Designing a minibinder for an HTH LytTR-type domain

The target is an HTH LytTR-type domain-containing protein from Bacillota, and the sequence shown may be just one domain of it. The site is a surface of strands and loops bordered by a helix.

Target sequence: MKYYKEVFKKRIAVKVKRQHRYLEINDIMYVESDKHVLNIHLKDSRVIQTTEKLSELEKTINSKRFIRCYQSYLVNMDYIKDAKTDFILSNDIRIPIRVRGRKEIIERYHKYYSAERMNDHL

Starting binder, a 66-residue minibinder: NRLAILTRLYDLMEAYMDERYRERNGGADEDDDEEDEDNDPDSPNDPGARLFMRVHRAYRRAARAQ

The site mixes acidic target residues (E32, D34, D86), basic ones (R94, R100, R102, K103), tyrosines (Y30, Y70, Y73) and aliphatic side chains (I93, I95, P96, V99). The binder has two helices joined by a long acidic loop, and it starts without a reliably predicted position on the target. All structures and outcomes here come from computation, and none has been confirmed by experiment. Each trial modifies the baseline, meaning the best design so far, and is compared with it. Replacements are always in the binder.

1. Q: What does E34->Q do? It removes a negative charge from the loop, where no contacts can be assigned.

A: Predicted binding is unchanged, and the baseline stays. The placement remains uncertain, so neutralizing this one acid seems to matter little.

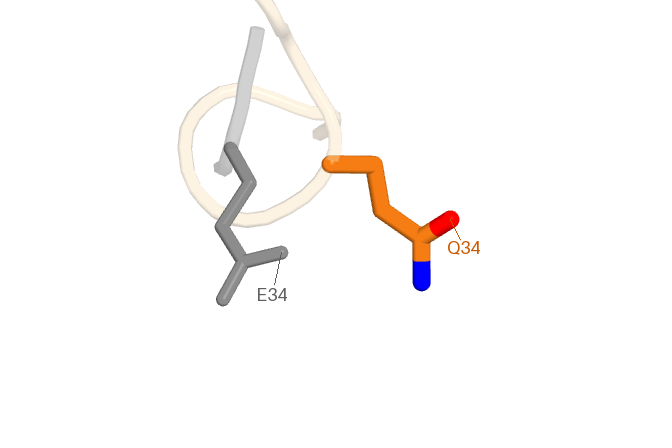
E34->Q, with no target residue near enough to draw; close-ups show the old side chain in gray, the new one in orange and target residues in blue. These views use one predicted model apiece and draw its polar contacts as dashes; some don't hold up in repeat predictions, and the text doesn't count them.

2. Q: The neighboring loop residue also has no known partner. How does D33->E fare?

A: Affinity is expected to stay about level, and the replacement is dropped. The side chain grows by a methylene and keeps its charge, and the binder still has no settled position.

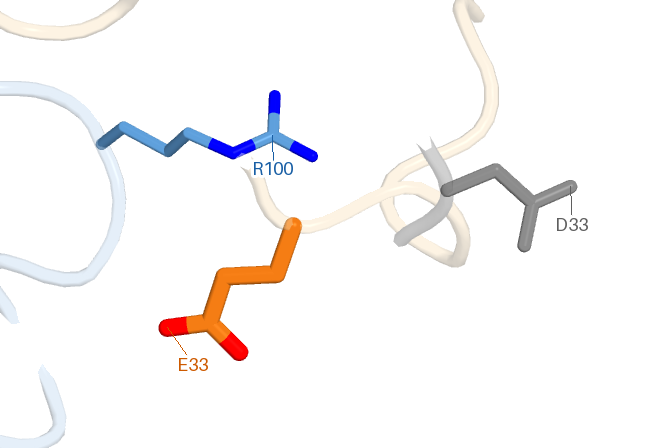
D33->E near target R100, with the old binder overlaid on the new pose.

3. Q: What about E35->Q, which turns another unplaced loop acid into an amide?

A: Again predicted binding is much the same, and no dependable interface appears. The baseline stands.

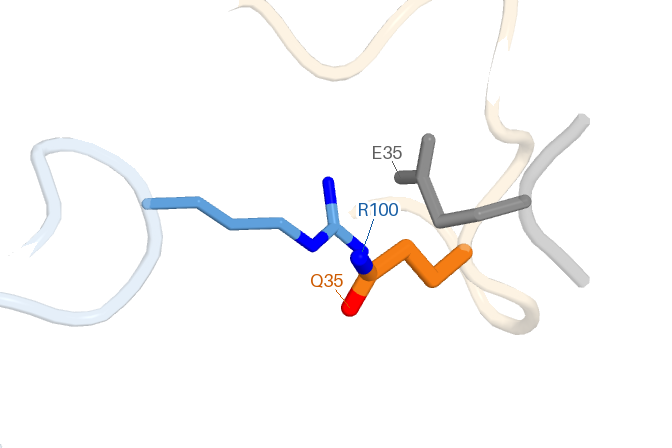
E35->Q beside target R100.

4. Q: E35->R/R60->I/R64->E reverses one charge in the loop, then removes one and reverses another in the second helix. None of these positions has a defined contact yet. What follows?

A: The combination is predicted to weaken binding and is discarded. With both placements uncertain, contacts cannot explain the loss, and no single replacement can be blamed.

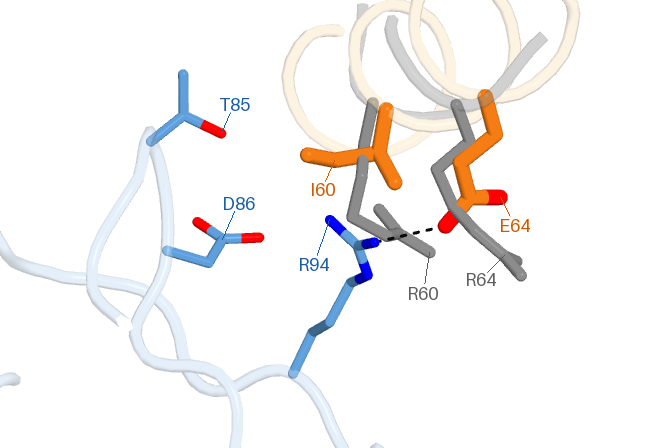
R60->I and R64->E with target T85, D86 and R94, the old binder overlaid on the new pose.

5. Q: D42->L exchanges a loop acid with no assigned partner for a hydrophobic side chain. Which way does the prediction move?

A: Predicted binding is weaker, so D42 stays. The binder is still not reliably placed, which leaves the cause open.

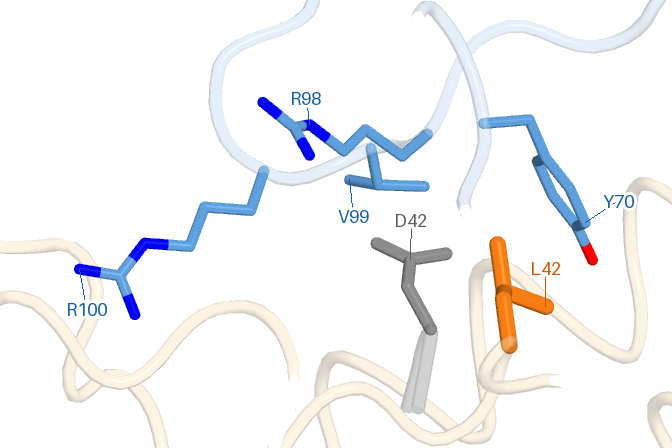
D42->L among target Y70, R98, V99 and R100.

6. Q: One position earlier sits a proline, likewise without a known contact. What comes of P41->V?

A: It is predicted to strengthen binding and becomes the baseline. The binder now takes a defined position, with its V41 against target V99. The small hydrophobic contact may help, as may freeing the backbone from the proline ring.

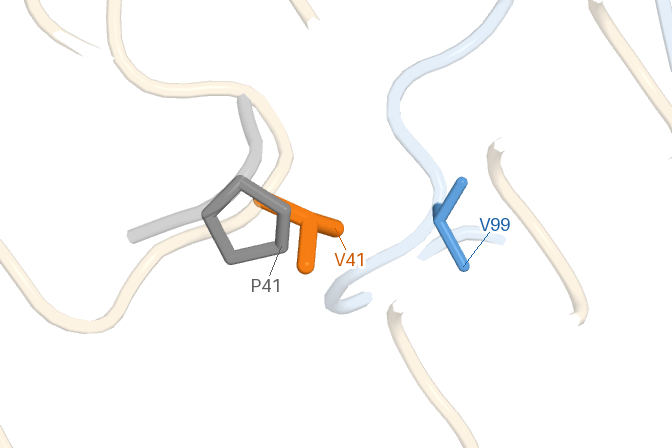
P41->V next to target V99.

7. Q: In the second helix, binder R64 lies against target H41 and I93 and hydrogen-bonds to the backbone of target S45. What does R64->E do by itself?

A: It is expected to enhance affinity greatly, and it joins the baseline. E64 keeps the contact with target I93 and forms a hydrogen bond to target Y30. That bond could contribute, or the long, positive arginine may simply have fitted poorly. The same replacement was part of the loss in trial 4, so a group's result need not describe each member.

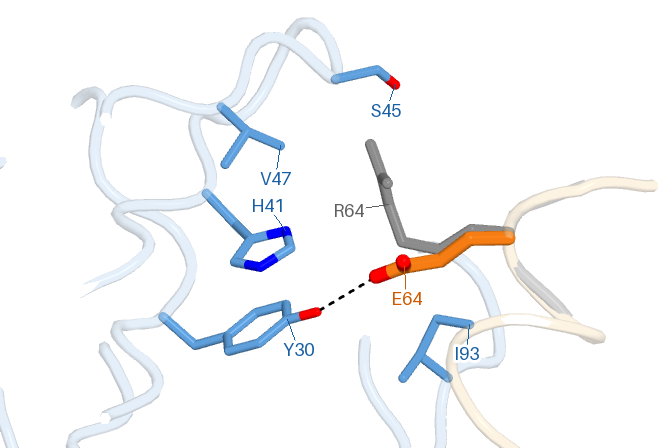
R64->E with target Y30, H41, S45, V47 and I93.

8. Q: Binder E14 hydrogen-bonds to target T85 and forms a salt bridge with R94, while lying near the like charge of D86. Binder P44 rests on target Q71, and binder E64 meets target Y30 and I93. What is the effect of E14->H/P44->A/E64->P?

A: Predicted binding is far weaker, and the set is rejected. H14 lies against target T85 and D86, while A44 and P64 hold no lasting contact. The binder shifts: its R60 gains a hydrogen bond to target Y30, but its V41 leaves target V99 and its D42 leaves target Y70 and R98. Proline may disturb the second helix, though the replacements cannot be judged separately.

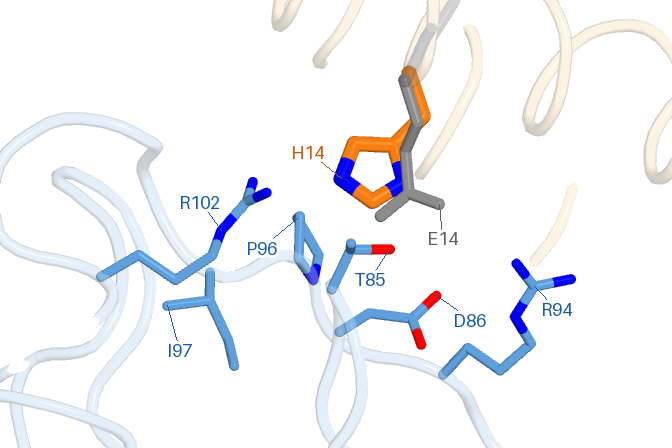
E14->H with target T85, D86, R94, P96, I97 and R102.

9. Q: Binder D18, in the first helix, forms a salt bridge with target R102. What happens with D18->Y?

A: Predicted binding is improved, and Y18 enters the baseline. The ring only grazes target V99, but binder E14 switches to a salt bridge with target R102, leaving T85, R94 and the acidic D86. The gain may owe as much to relief of that repulsion as to the ring itself.

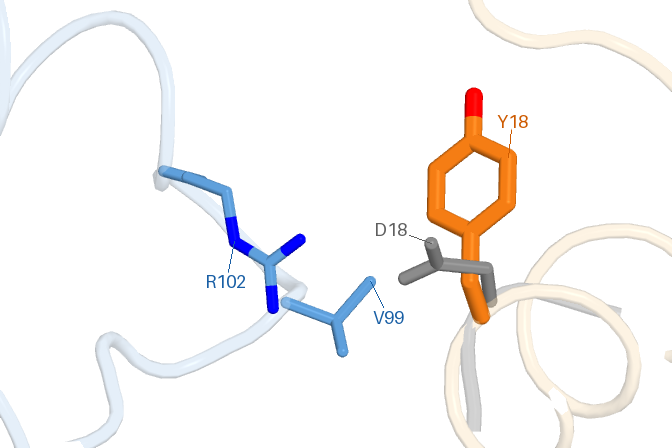
D18->Y with target V99 and R102.

10. Q: Binder E14 now pairs with target R102, binder P44 still rests on target Q71, and binder E34 has no regular partner. How does E14->Q/E34->Q/P44->R compare?

A: Together they are predicted to stabilize the complex, and all three are kept. Q14 hydrogen-bonds to target D86, while Q34 and R44 make no persistent contact. Binder V41 loses target V99, and binder D42 loses target R98 and a hydrogen bond to the V99 backbone. An amide can donate a hydrogen bond to an acid that would repel glutamate, a plausible source of the gain, but this trial does not isolate it.

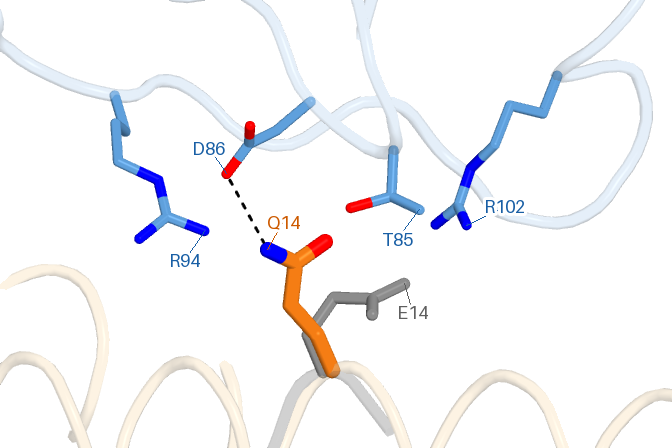
E14->Q with target T85, D86, R94 and R102.

11. Q: Binder Q14 has its hydrogen bond to target D86. What does Q14->M, similar in size but nonpolar, bring?

A: It is expected to reduce affinity sharply, so Q14 remains. M14 merely brushes target T85 and R102. Methionine cannot donate the hydrogen bond and probably suits these charged surroundings poorly.

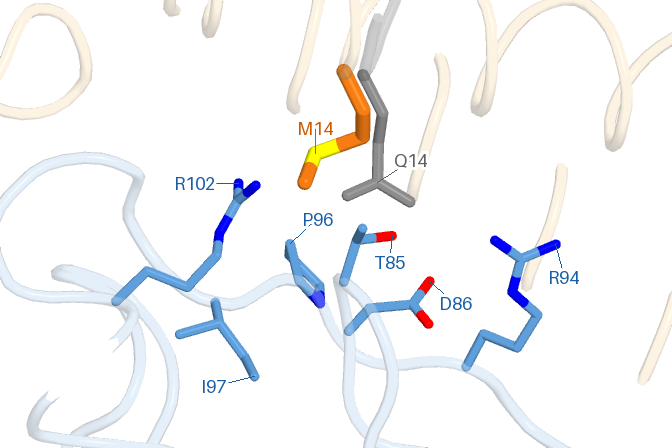
Q14->M with target T85, D86, R94, P96, I97 and R102.

12. Q: Starting from the same glutamine and its bond to target D86, what of Q14->D?

A: Predicted binding is reduced, and the baseline holds. D14 forms a salt bridge with target R102, as glutamate did, and binder Y10 gains a contact with target D86. These apparently do not make up for the lost hydrogen bond. The variants at this position suggest that a neutral amide facing target D86 fits best.

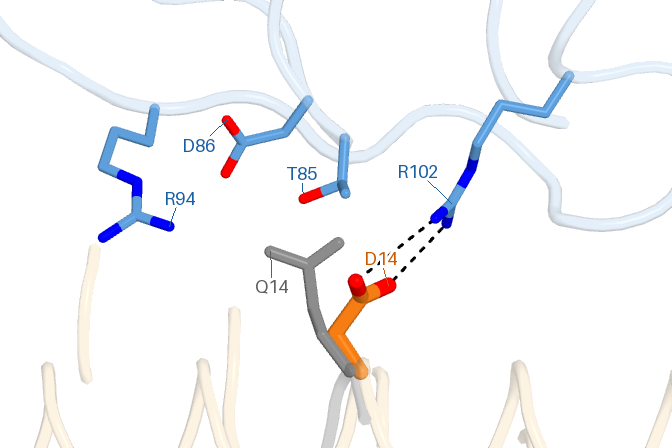
Q14->D with target T85, D86, R94 and R102.

13. Q: Binder E64 hydrogen-bonds to target Y30 and lies against I93. Where does E64->M lead?

A: Predicted binding is essentially unchanged, and E64 is retained. M64 gives up the hydrogen bond and nestles against target H41 and I93. The bond thus seems replaceable, and the large gain in trial 7 may have come mainly from removing arginine.

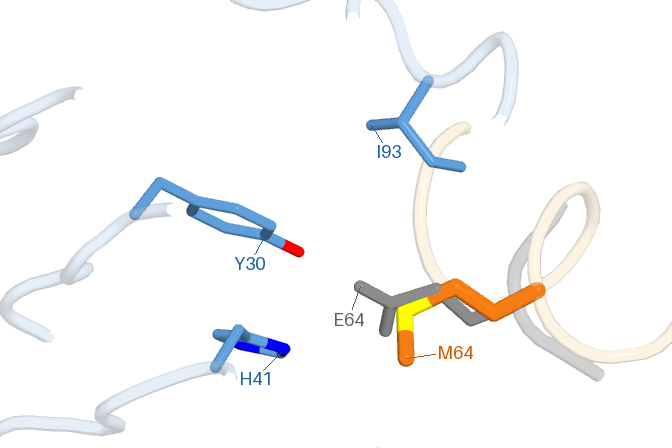
E64->M with target Y30, H41 and I93.

14. Q: Binder D40, in the loop, has no consistent contact with the target. What does the charge reversal D40->R do?

A: No real change in affinity is expected, and the replacement is set aside. R40 finds no partner either, which probably explains why its charge matters so little.

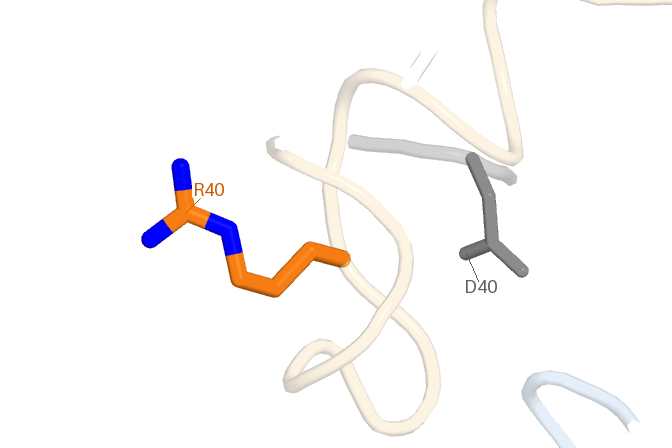
D40->R, with the old binder overlaid on the new pose and no target residue close enough to draw.

15. Q: Loop residue D29 of the binder forms a salt bridge with target K103. How does D29->P turn out?

A: Predicted binding holds about steady, and the baseline keeps D29. Proline loses the bridge, while binder D33 comes against target R100 and binder R60 hydrogen-bonds to target Y30. Either the bridge is worth little or the new contacts offset its loss.

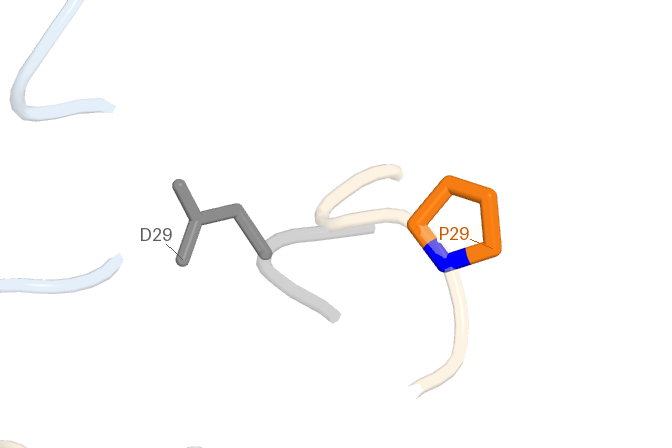
D29->P, with the old binder overlaid on the new pose and no target residue within drawing range.

16. Q: In the second helix, binder F52 sits against target Y70 and P96. What is the result of F52->L?

A: It is predicted to destabilize the complex and is not adopted. L52 keeps only a faint contact with target Y70 and none with P96. The smaller side chain probably cannot span the two rings as phenylalanine does.

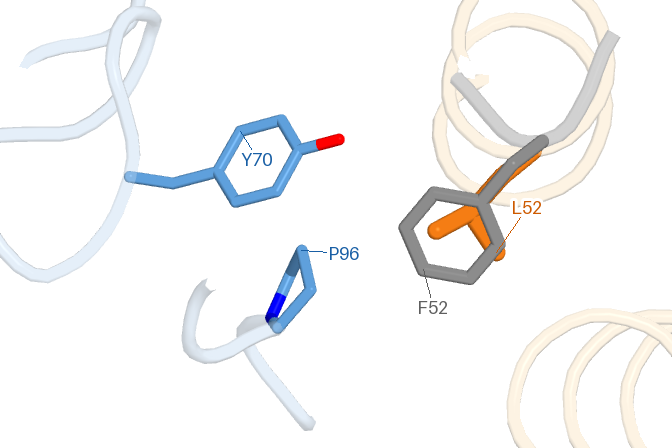
F52->L with target Y70 and P96.

17. Q: Binder M53 lies against target Y70 and Y73, and binder A63 just reaches target I93. Binder R60 rests on target Y30 and I93, forms a salt bridge with E32 and hydrogen-bonds to Y73. What does M53->F/R60->Q/A63->R do?

A: The set is predicted to weaken binding severely, and the baseline stays. F53 touches the same tyrosines. Q60 hydrogen-bonds to target Y30 and E32 and still meets I93, but loses the salt bridge and the bond to Y73. R63 contacts target D92 and hydrogen-bonds to the N91 backbone, while binder E64 loses target Y30 and I93. Losing the arginine at 60 is a plausible cause, but so is crowding by the larger side chains at 53 and 63.

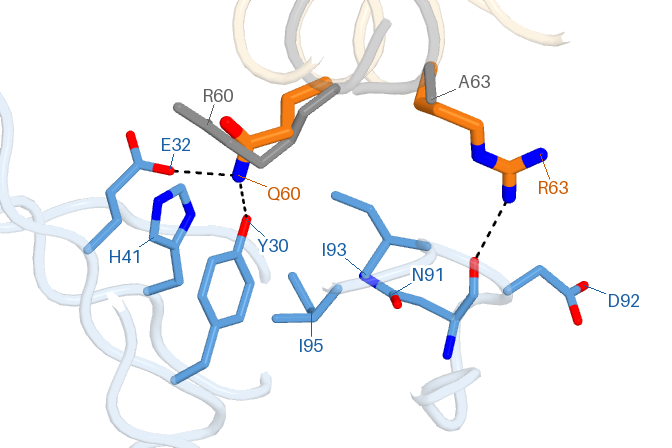
R60->Q and A63->R with target Y30, E32, H41, N91, D92, I93 and I95.

18. Q: In the current baseline, binder Y18 rests against target V99. What happens when Y18->F removes its hydroxyl?

A: Predicted binding is about the same, so Y18 stays. F18 makes the same contact with target V99, suggesting that the hydroxyl is dispensable.

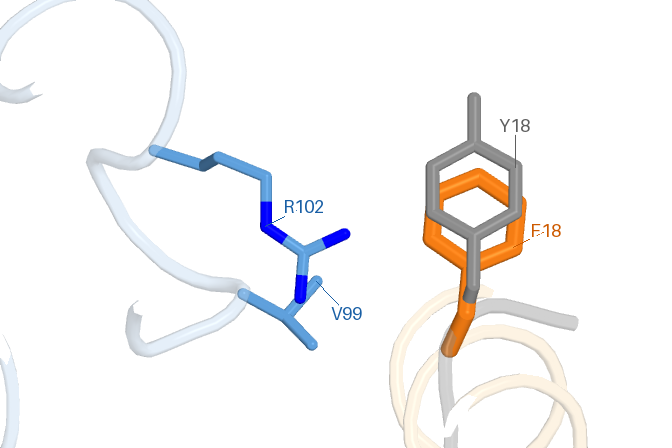
Y18->F with target V99 and R102.

The best design overall is the baseline from trial 10, which carries E14->Q/D18->Y/E34->Q/P41->V/P44->R/R64->E. Its predicted binding is far stronger than that of the start, and its interface is modelled with confidence.

Final binder: NRLAILTRLYDLMQAYMYERYRERNGGADEDDDQEDEDNDVDSRNDPGARLFMRVHRAYRRAAEAQ

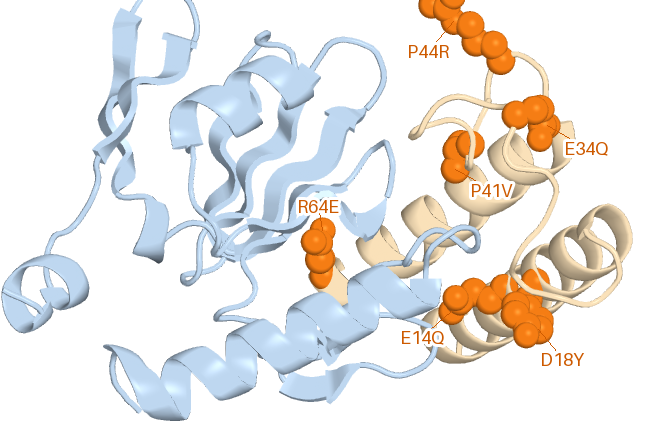
The whole final complex, with the target in pale blue, the binder in pale orange and side chains that differ from the start as orange spheres.

What does this target want from a binder? In the second helix, the predictions favor an aromatic ring at 52 for target Y70 and P96, and a side chain at 64 that lies against target I93, with glutamate and methionine serving about equally. The modelled interface also uses binder M53 against target Y70 and Y73, binder H56 against target Y73, I95 and P96, and hydrogen bonds from binder H56 and Y59 to the target R94 backbone. Binder R57, R60 and R61 form salt bridges with the acidic patch of target E32 and D34. None of these supporting residues is tested alone.

In the first helix, the predictions favor glutamine at 14 to hydrogen-bond with target D86, and tyrosine or phenylalanine at 18 beside target V99. Binder Y10 also bonds to target D86, binder D11 pairs with target R94, and binder Y21 covers target V99 and R100. In the loop, they favor valine over proline at 41, which ends up against target Y70 and Q71, while single replacements at 29, 33, 34, 35 and 40 make little difference.

The predictions argue against methionine or aspartate at 14, aspartate at 18, leucine at 52 and arginine at 64. They also discourage leucine at 42, though that result comes from an uncertain placement. Proline at 64 and the removal of R60 call for caution, but both are seen only in combination with other replacements.